A nanobody against a Pseudomonas antibiotic biosynthesis monooxygenase

Target sequence: MTTHHLAYVRACRGRSTQLGAYLRDLQEPVARLPGCLAFNVEPLPGGVWRLQGSWESLAARQRFFTAPLLQEMFSGLLRDGLLGSLECQSDEHG

Starting nanobody: QVQLVETGGGLVQPGGSLRLSCTASGFTSDIILATWYRQAPGKQRELVAVIIGDGGNTNYTDSVRGRFTISRDNTKNMVYLQMNSLKPEDTAVYYCNVHGSGSWGQGTQVTVSS

Modelled complex:
Amino acid sequence: MTTHHLAYVRACRGRSTQLGAYLRDLQEPVARLPGCLAFNVEPLPGGVWRLQGSWESLAARQRFFTAPLLQEMFSGLLRDGLLGSLECQSDEHG
Amino acid sequence: QVQLVETGGGLVQPGGSLRLSCTASGFTSDIILATWYRQAPGKQRELVAVIIGDGGNTNYTDSVRGRFTISRDNTKNMVYLQMNSLKPEDTAVYYCNVHGSGSWGQGTQVTVSS
Repeated sequence: MTTHHLAYVRACRGRSTQLGAYLRDLQEPVARLPGCLAFNVEPLPGGVWRLQGSWESLAARQRFFTAPLLQEMFSGLLRDGLLGSLECQSDEHG
Repeated sequence: QVQLVETGGGLVQPGGSLRLSCTASGFTSDIILATWYRQAPGKQRELVAVIIGDGGNTNYTDSVRGRFTISRDNTKNMVYLQMNSLKPEDTAVYYCNVHGSGSWGQGTQVTVSS
């Protein structure tokens, strides 16, 4: 069953361009993960970036959330002072 | 509908420790992504820790790295923040947020004062 997630990632002040570079570098590696149907990174106003993932199954989405590439990305974001906030949402919010 | 309740805050001396808990209800049993934030008086809410996946993917801001530990108990839908070596600048209301949540709890006050 197809599943989706949204994440909103806000940059620290003045760091949106650097944050965006990290996030856009995820697109190709994530797209190659088994079960990834789509993975999009979109800038929004106010230093916010929207990440949108579509997966063939819950298992495929869970593999993404445990993938080393994601941990390495977050480690870099926090080390370099880029990540101001992180929120996740699903399309199933009632 | 996810509901979040933060507990475990209190008044503590510099150098002391506290353990915060976050209870998520109305949620599926798998918490995949959880974060702790804090908000000091007159400041914006700032991220302090993140945990991703079933356990091993944790990351922290430099201001708390080595002093704070985020963890979770998947069997209880609980997220924790162990805070050691507390400093006056850690004084804030602490909030958790979990995967799929679009809302915030009321937070828990941590006050570090001599």

The starting design lay across a helical patch and a neighbouring strand of the monooxygenase. On the helical side, the binder's I32, I52 and H99 gathered around target F65, with I32 also reaching Q62 and I52 reaching L70 and F74. Binder N57 met target Q71, and binder N59 lay against F74, S75 and L78. On the strand side, binder L33 covered target L86 and C88, while framework Y37 rested on S85 and hydrogen-bonded to the L86 backbone. Framework L47 touched target L83.

Every structure and binding outcome here is a prediction, with no measurement behind it. Residues are numbered sequentially along each chain, not by an antibody scheme. All mutations were in the nanobody, and each variant was made from and compared with the reference, the best design up to that point.

1. When D54N and H99Y were introduced together, predicted binding declined sharply. D54 in CDR2 had only grazed target T66, and H99 in CDR3 had leaned on target F65. The variant could not be placed reliably on the target. A tyrosine may have been too bulky at 99, but the two mutations were not separated.

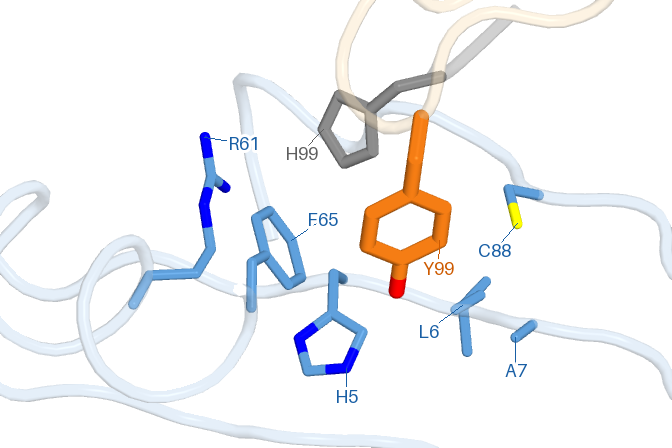
H99Y with target residues including R61, F65 and C88, showing the old side chain in gray, the new one in orange and the target in blue. Throughout, dashed lines are the polar contacts of just the one model drawn; some don't hold up in repeat predictions, and the text doesn't count them.

2. The expected effect of L33M on affinity was negligible, and the reference stayed. In CDR1, methionine kept the leucine's contacts with target L86 and C88 and also reached E87. One sizeable nonpolar side chain apparently served about as well as the other.

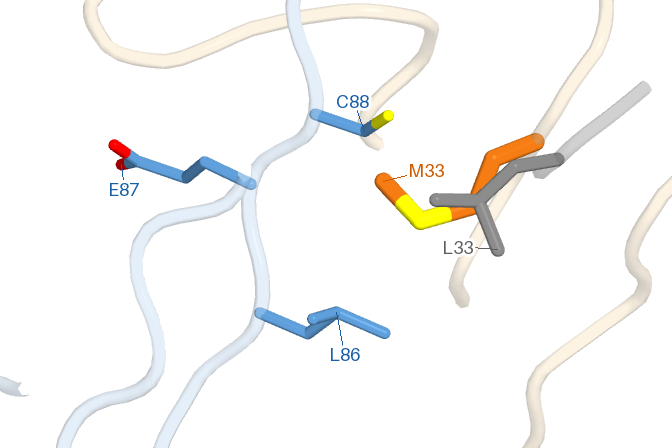
L33M beside target L86, E87 and C88.

3. The L33V change increased the binder's predicted affinity, and this variant became the reference. Valine still touched target L86 and C88, and its neighbour I32 gained contacts with C88 and S90. The shorter side chain probably let CDR1 settle closer to the strand.

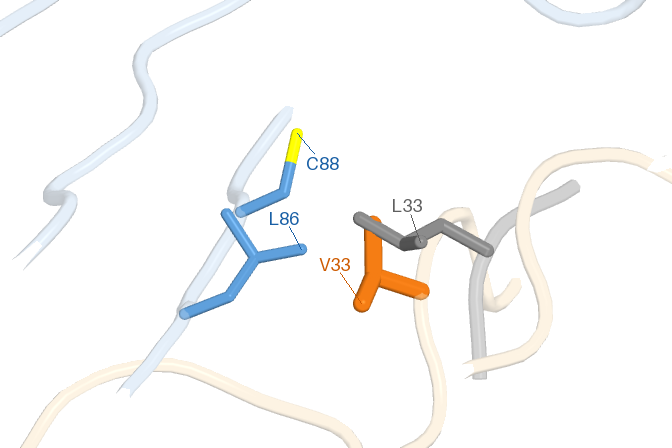
L33V beside target L86 and C88.

4. With V33N and V50A in the reference, modelled binding fell steeply, and no dependable complex emerged. V33 had covered target L86 and C88, while V50 in CDR2 had brushed L78 and L86. A polar amide against that nonpolar surface would plausibly be costly, though trimming position 50 may also have contributed.

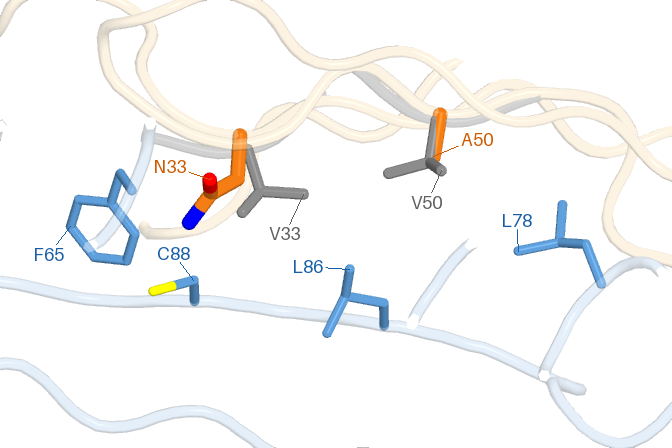
V33N and V50A, laid onto the earlier design's pose, with target F65, L78, L86 and C88.

5. No real effect on affinity was predicted for S101P, and it was not kept. The CDR3 serine had skimmed target E87, and proline made fuller contact with it. Resting a nonpolar ring against a glutamate seemed to be worth little.

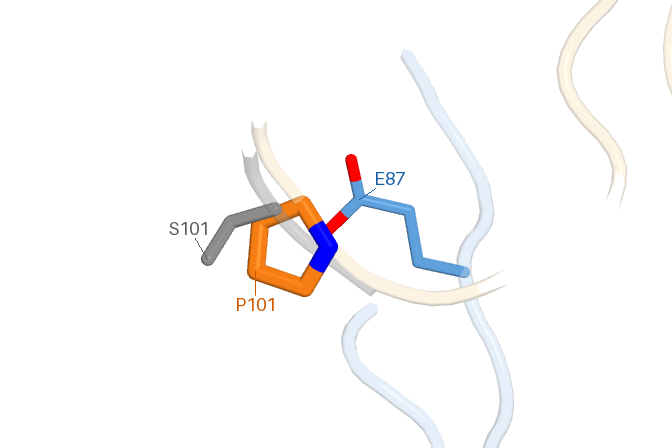
S101P beside target E87.

6. The I32T change greatly decreased computed affinity and left the binding mode uncertain. I32 in CDR1 had bridged target F65 on the helix and C88 and S90 on the strand. Threonine keeps the branched shape but is smaller and carries a hydroxyl, which likely suited this greasy junction poorly.

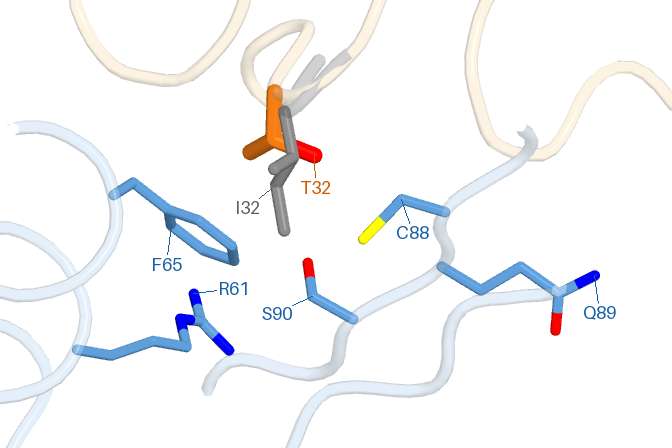
I32T, laid onto the earlier design's pose, with target R61, F65, C88, Q89 and S90.

7. When N57L was introduced, predicted binding declined. The CDR2 asparagine had hydrogen-bonded to the backbone of target F65 and lain against Q71, and leucine kept only the Q71 contact. Binder N59 also traded its bond to the Q71 backbone for one to S75. Leucine's side chain cannot hydrogen-bond, which may explain the cost in this arrangement of the loop.

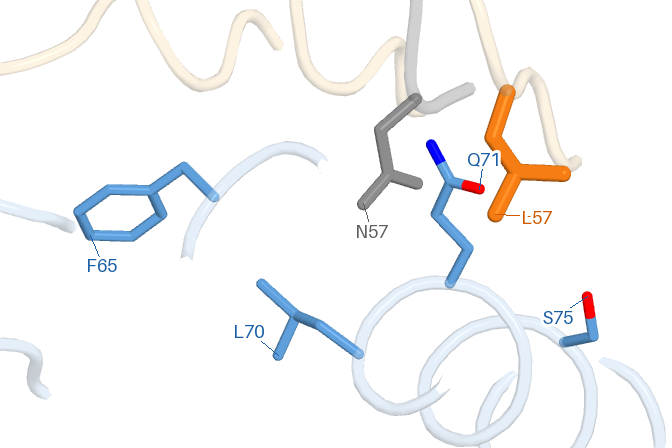
N57L with target F65, L70, Q71 and S75.

8. For T58I, the modelled effect on affinity was about nil, and the reference stood. The CDR2 threonine had bonded to target Q71 through its own backbone, whereas isoleucine was only just in contact. Neither that bond nor the threonine side chain appeared to matter much.

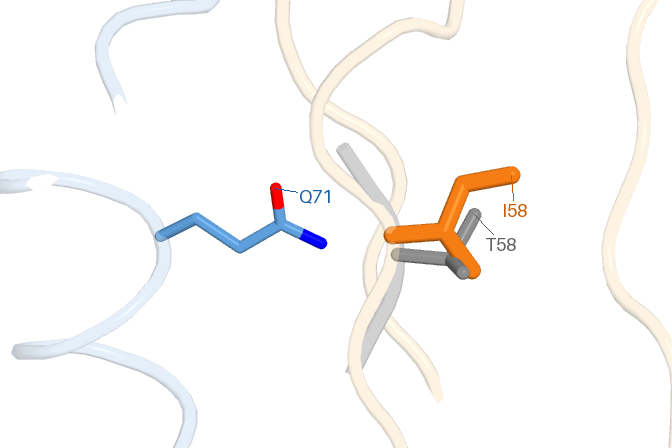
T58I beside target Q71.

9. The H99N change raised the binder's expected affinity and was carried forward. By this stage the histidine made only glancing contact with target C88, whereas asparagine formed a main-chain to main-chain hydrogen bond with it. Binder I32 gained target Q89 and binder D62 gained target R79, although binder N59 lost L78. Since the new bond used the backbone, the smaller side chain probably helped by letting CDR3 line up with the strand.

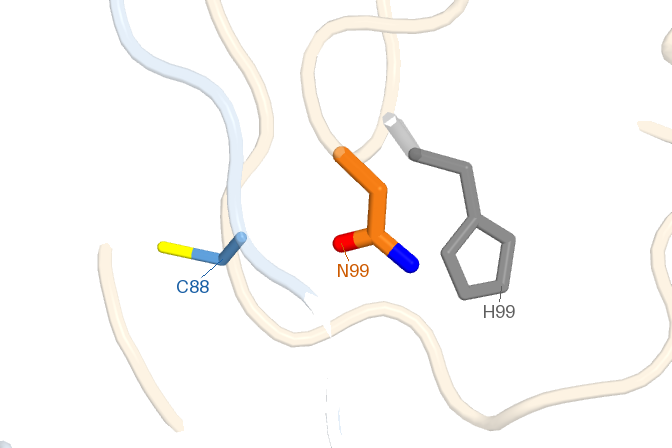
H99N beside target C88.

10. Once N59R was added, predicted binding dropped sharply, and the variant found no trustworthy position on the target. N59 in CDR2 had nestled against target F74 and S75 and bonded to the backbones of Q71 and S75. A long, charged arginine was presumably hard to accommodate so close to the helix.

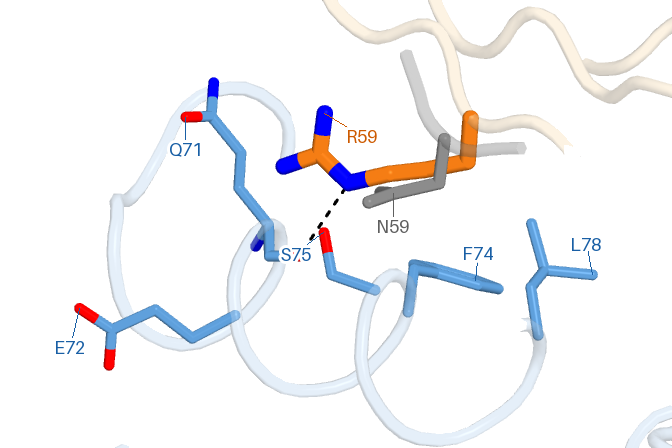
N59R with target Q71, E72, F74, S75 and L78.

11. The joint effect of I32L and T58G was predicted to be beneficial, and both entered the reference. Leucine held target F65, C88 and Q89 but let go of S90, and glycine gave up the threonine's faint contact with Q71. CDR2 rearranged, so that the backbones of I52 and N57 now bonded to target Q71 and N59 regained L78. N57 lost its bond to F65 and its packing against Q71, and N59 lost its bond to Q71, so those interactions were evidently replaceable. Glycine's flexibility may have allowed the shift, but neither mutation was tested alone.

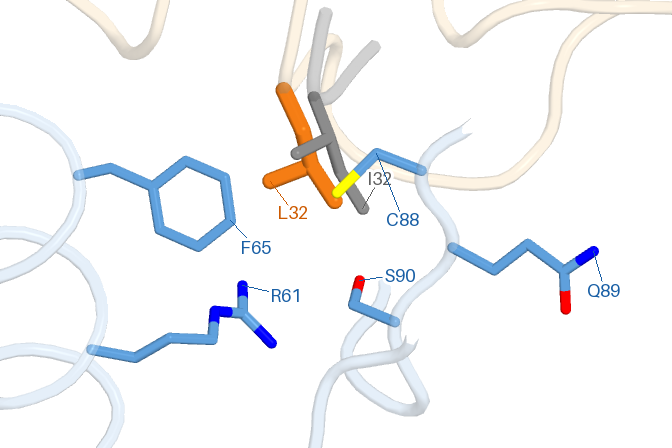
I32L with target R61, F65, C88, Q89 and S90.

12. The L32F change lowered computed affinity. Phenylalanine kept target F65 and C88 and exchanged Q89 for S90, while binder V33 lost C88. The ring was suitably nonpolar but perhaps too large and rigid for the space between helix and strand.

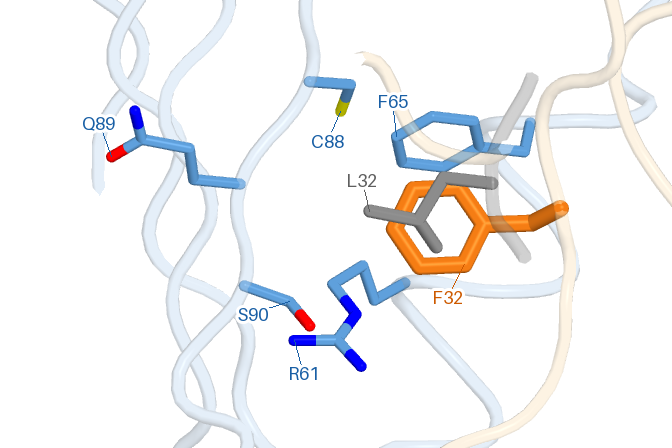
L32F with target R61, F65, C88, Q89 and S90.

13. When I52Y and N99D went in together, modelled binding declined severely. I52 in CDR2 had contacted target F65 and F74 and bonded to Q71 through its backbone. Tyrosine left F65, lay against L70, Q71 and F74, and bonded to the Q71 backbone. Aspartate at 99 touched target C88 but lacked the main-chain bond. Gains at binder Y37 and V50 came with losses elsewhere, including the N57 backbone bond to Q71. Bulk at 52, charge at 99 or both could have been responsible.

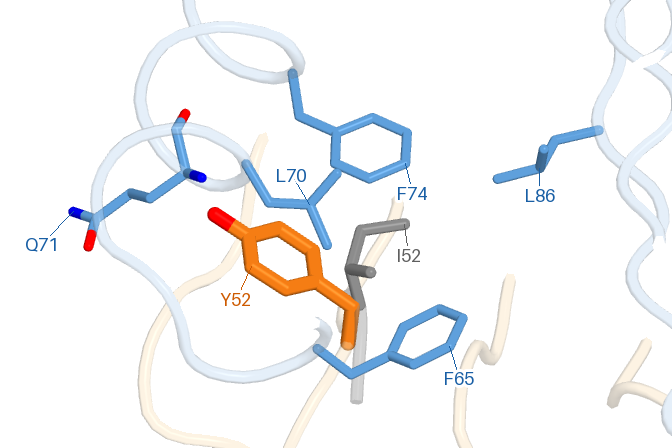
I52Y with target F65, L70, Q71, F74 and L86.

14. The expected effect of S29K with L32F was detrimental. S29 in CDR1 had hovered by target S90, E92 and H93, and lysine bonded to the S90 backbone. F32 touched target R61, F65, C88 and S90, and again Q89 was lost, as was the contact of binder V33 with C88. This resembled L32F alone, so the lysine did not appear to rescue it.

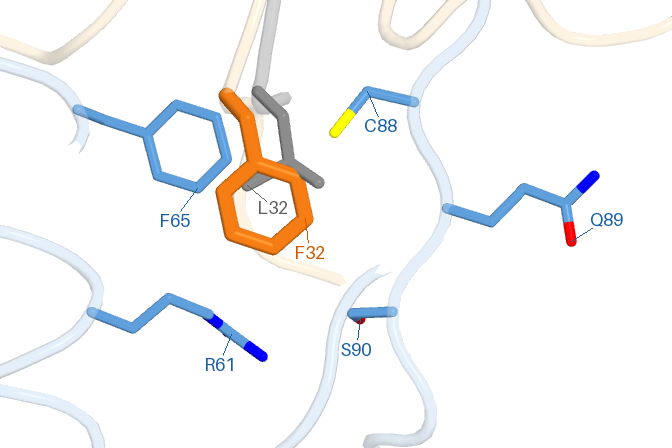
L32F in the double mutant, with target R61, F65, C88, Q89 and S90.

15. The N99L change decreased the binder's predicted affinity. The main-chain bond to target C88 disappeared, and leucine made no lasting contact in its place. Binder L32 picked up S90 and Y37 bonded to the L86 backbone, without making up the difference. Although similar to asparagine in size, leucine seemed unable to support the same CDR3 geometry.

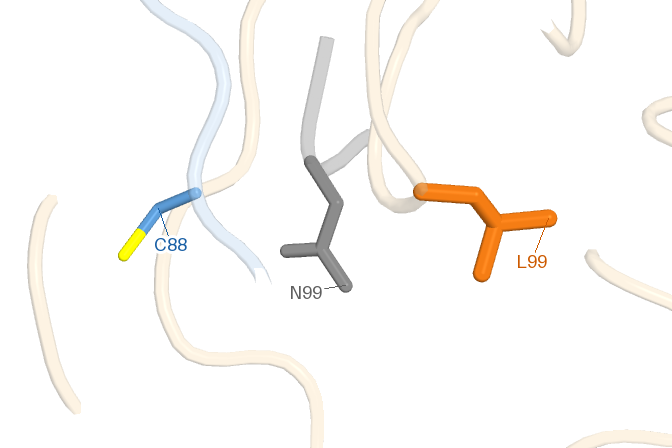
N99L beside target C88.

16. With V33L and G56A introduced, computed binding weakened. Leucine touched target L86 and C88 as valine had, while alanine in CDR2 lost the glycine's light contacts with T66 and Q71. The backbone bonds from binder I52 and N57 to Q71 both went. Leucine had already fared less well than valine at 33, but the added methyl at 56 may also have disturbed the loop.

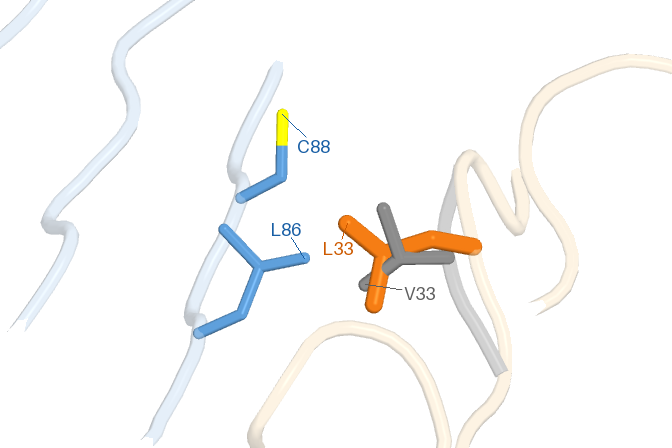
V33L beside target L86 and C88.

17. The modelled effect of D30Y with L32P was unfavorable. D30 in CDR1 had made no consistent contact, whereas tyrosine lay against target Q62 and bonded to R61 through its backbone. Proline kept only F65, leaving C88 and Q89, and binder N99 lost its bond to C88. Loosening from the strand plausibly outweighed the tyrosine's gains, though the mutations were not separated.

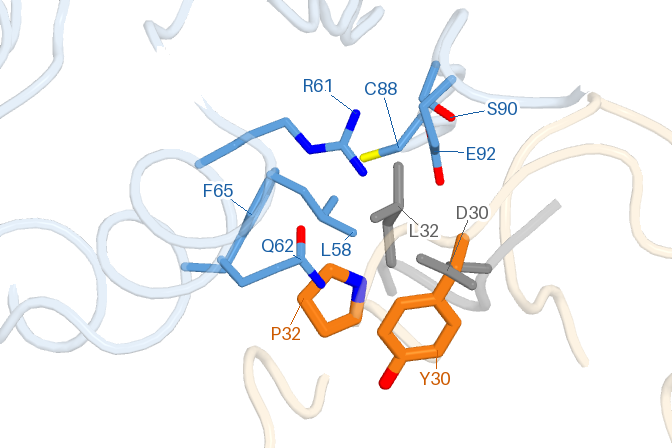
L32P and D30Y with target residues including R61, Q62, F65, C88 and S90.

18. Together, the S29V and N59M changes increased predicted affinity, giving a new reference. Valine lost the serine's marginal contacts around target S90. Methionine gave up the bond to the S75 backbone and the L78 contact, and lay along Q71, F74 and S75. Binder L32 gained target S90, I52 gained L86 and T61 gained L78, while V33 lost C88. A flexible, uncharged chain may suit this helix face, but S29V could share the credit.

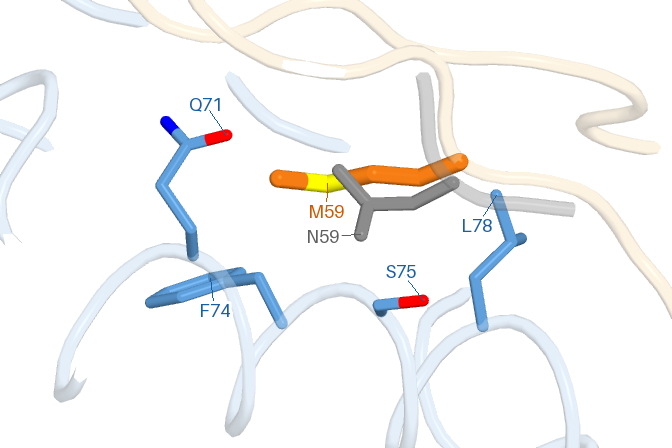
N59M with target Q71, F74, S75 and L78.

19. When L32G was introduced, expected binding declined. Leucine had spanned target F65, C88, Q89 and S90, and glycine held none of them. Binder V33 and N99 made packing contacts with C88, but the N99 main-chain bond was lost. The leucine probably both filled the junction and steadied the pairing with the strand. The contacts do not explain why the earlier threonine was more damaging than glycine.

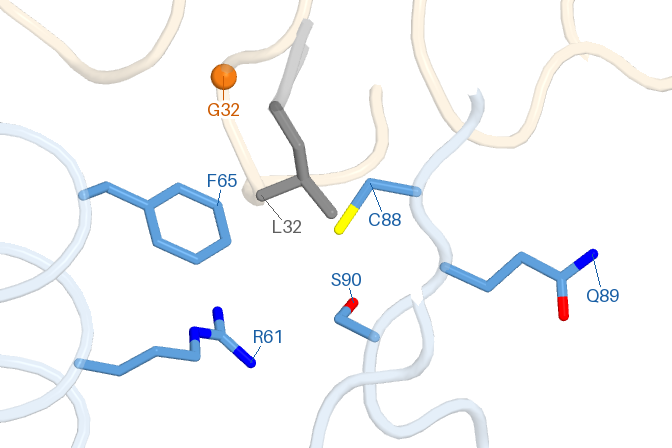
L32G with target R61, F65, C88, Q89 and S90.

The best design overall was variant 18, carrying S29V, I32L, L33V, T58G, N59M and H99N. It was predicted to bind far better than the start, with a confidently modelled interface.

Final nanobody: QVQLVETGGGLVQPGGSLRLSCTASGFTVDILVATWYRQAPGKQRELVAVIIGDGGNGMYTDSVRGRFTISRDNTKNMVYLQMNSLKPEDTAVYYCNVNGSGSWGQGTQVTVSS

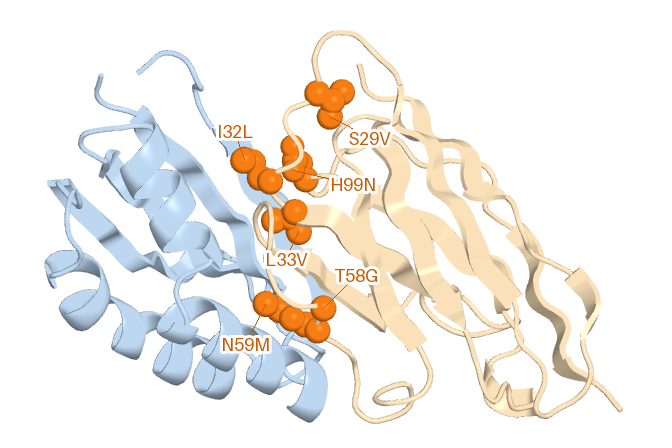
The final complex, with the target in pale blue, the binder in pale orange and the side chains that differ from the start as orange spheres.

The predictions favored a binder that held both the helical patch and the strand, mainly through medium-sized nonpolar side chains and backbone hydrogen bonds. Binder position 32 did best with leucine or isoleucine, bridging target F65 and the strand around C88. Position 33 preferred a compact valine against target L86, and position 99 an asparagine, which allowed main-chain pairing with target C88. In CDR2, the favored arrangement had I52 against target F65, F74 and L86, the backbones of I52 and N57 bonded to Q71, and an uncharged residue at 59 along F74 and S75. Methionine at 59 and glycine at 58 were each supported only as part of a pair. Binder Y37, L47, V50, Y60 and T61 completed the interface across target L78, R79 and L83 to S85.

The predictions argued against threonine, phenylalanine or glycine at 32, arginine at 59, and leucine at 57 or 99. Proline at 32, asparagine at 33, tyrosine at 52, and tyrosine or aspartate at 99 were also suspect, though seen only in double mutants. Extra contacts at the rim, from binder positions 29, 30 or 101, brought no evident predicted gain and did not offset a disturbed core.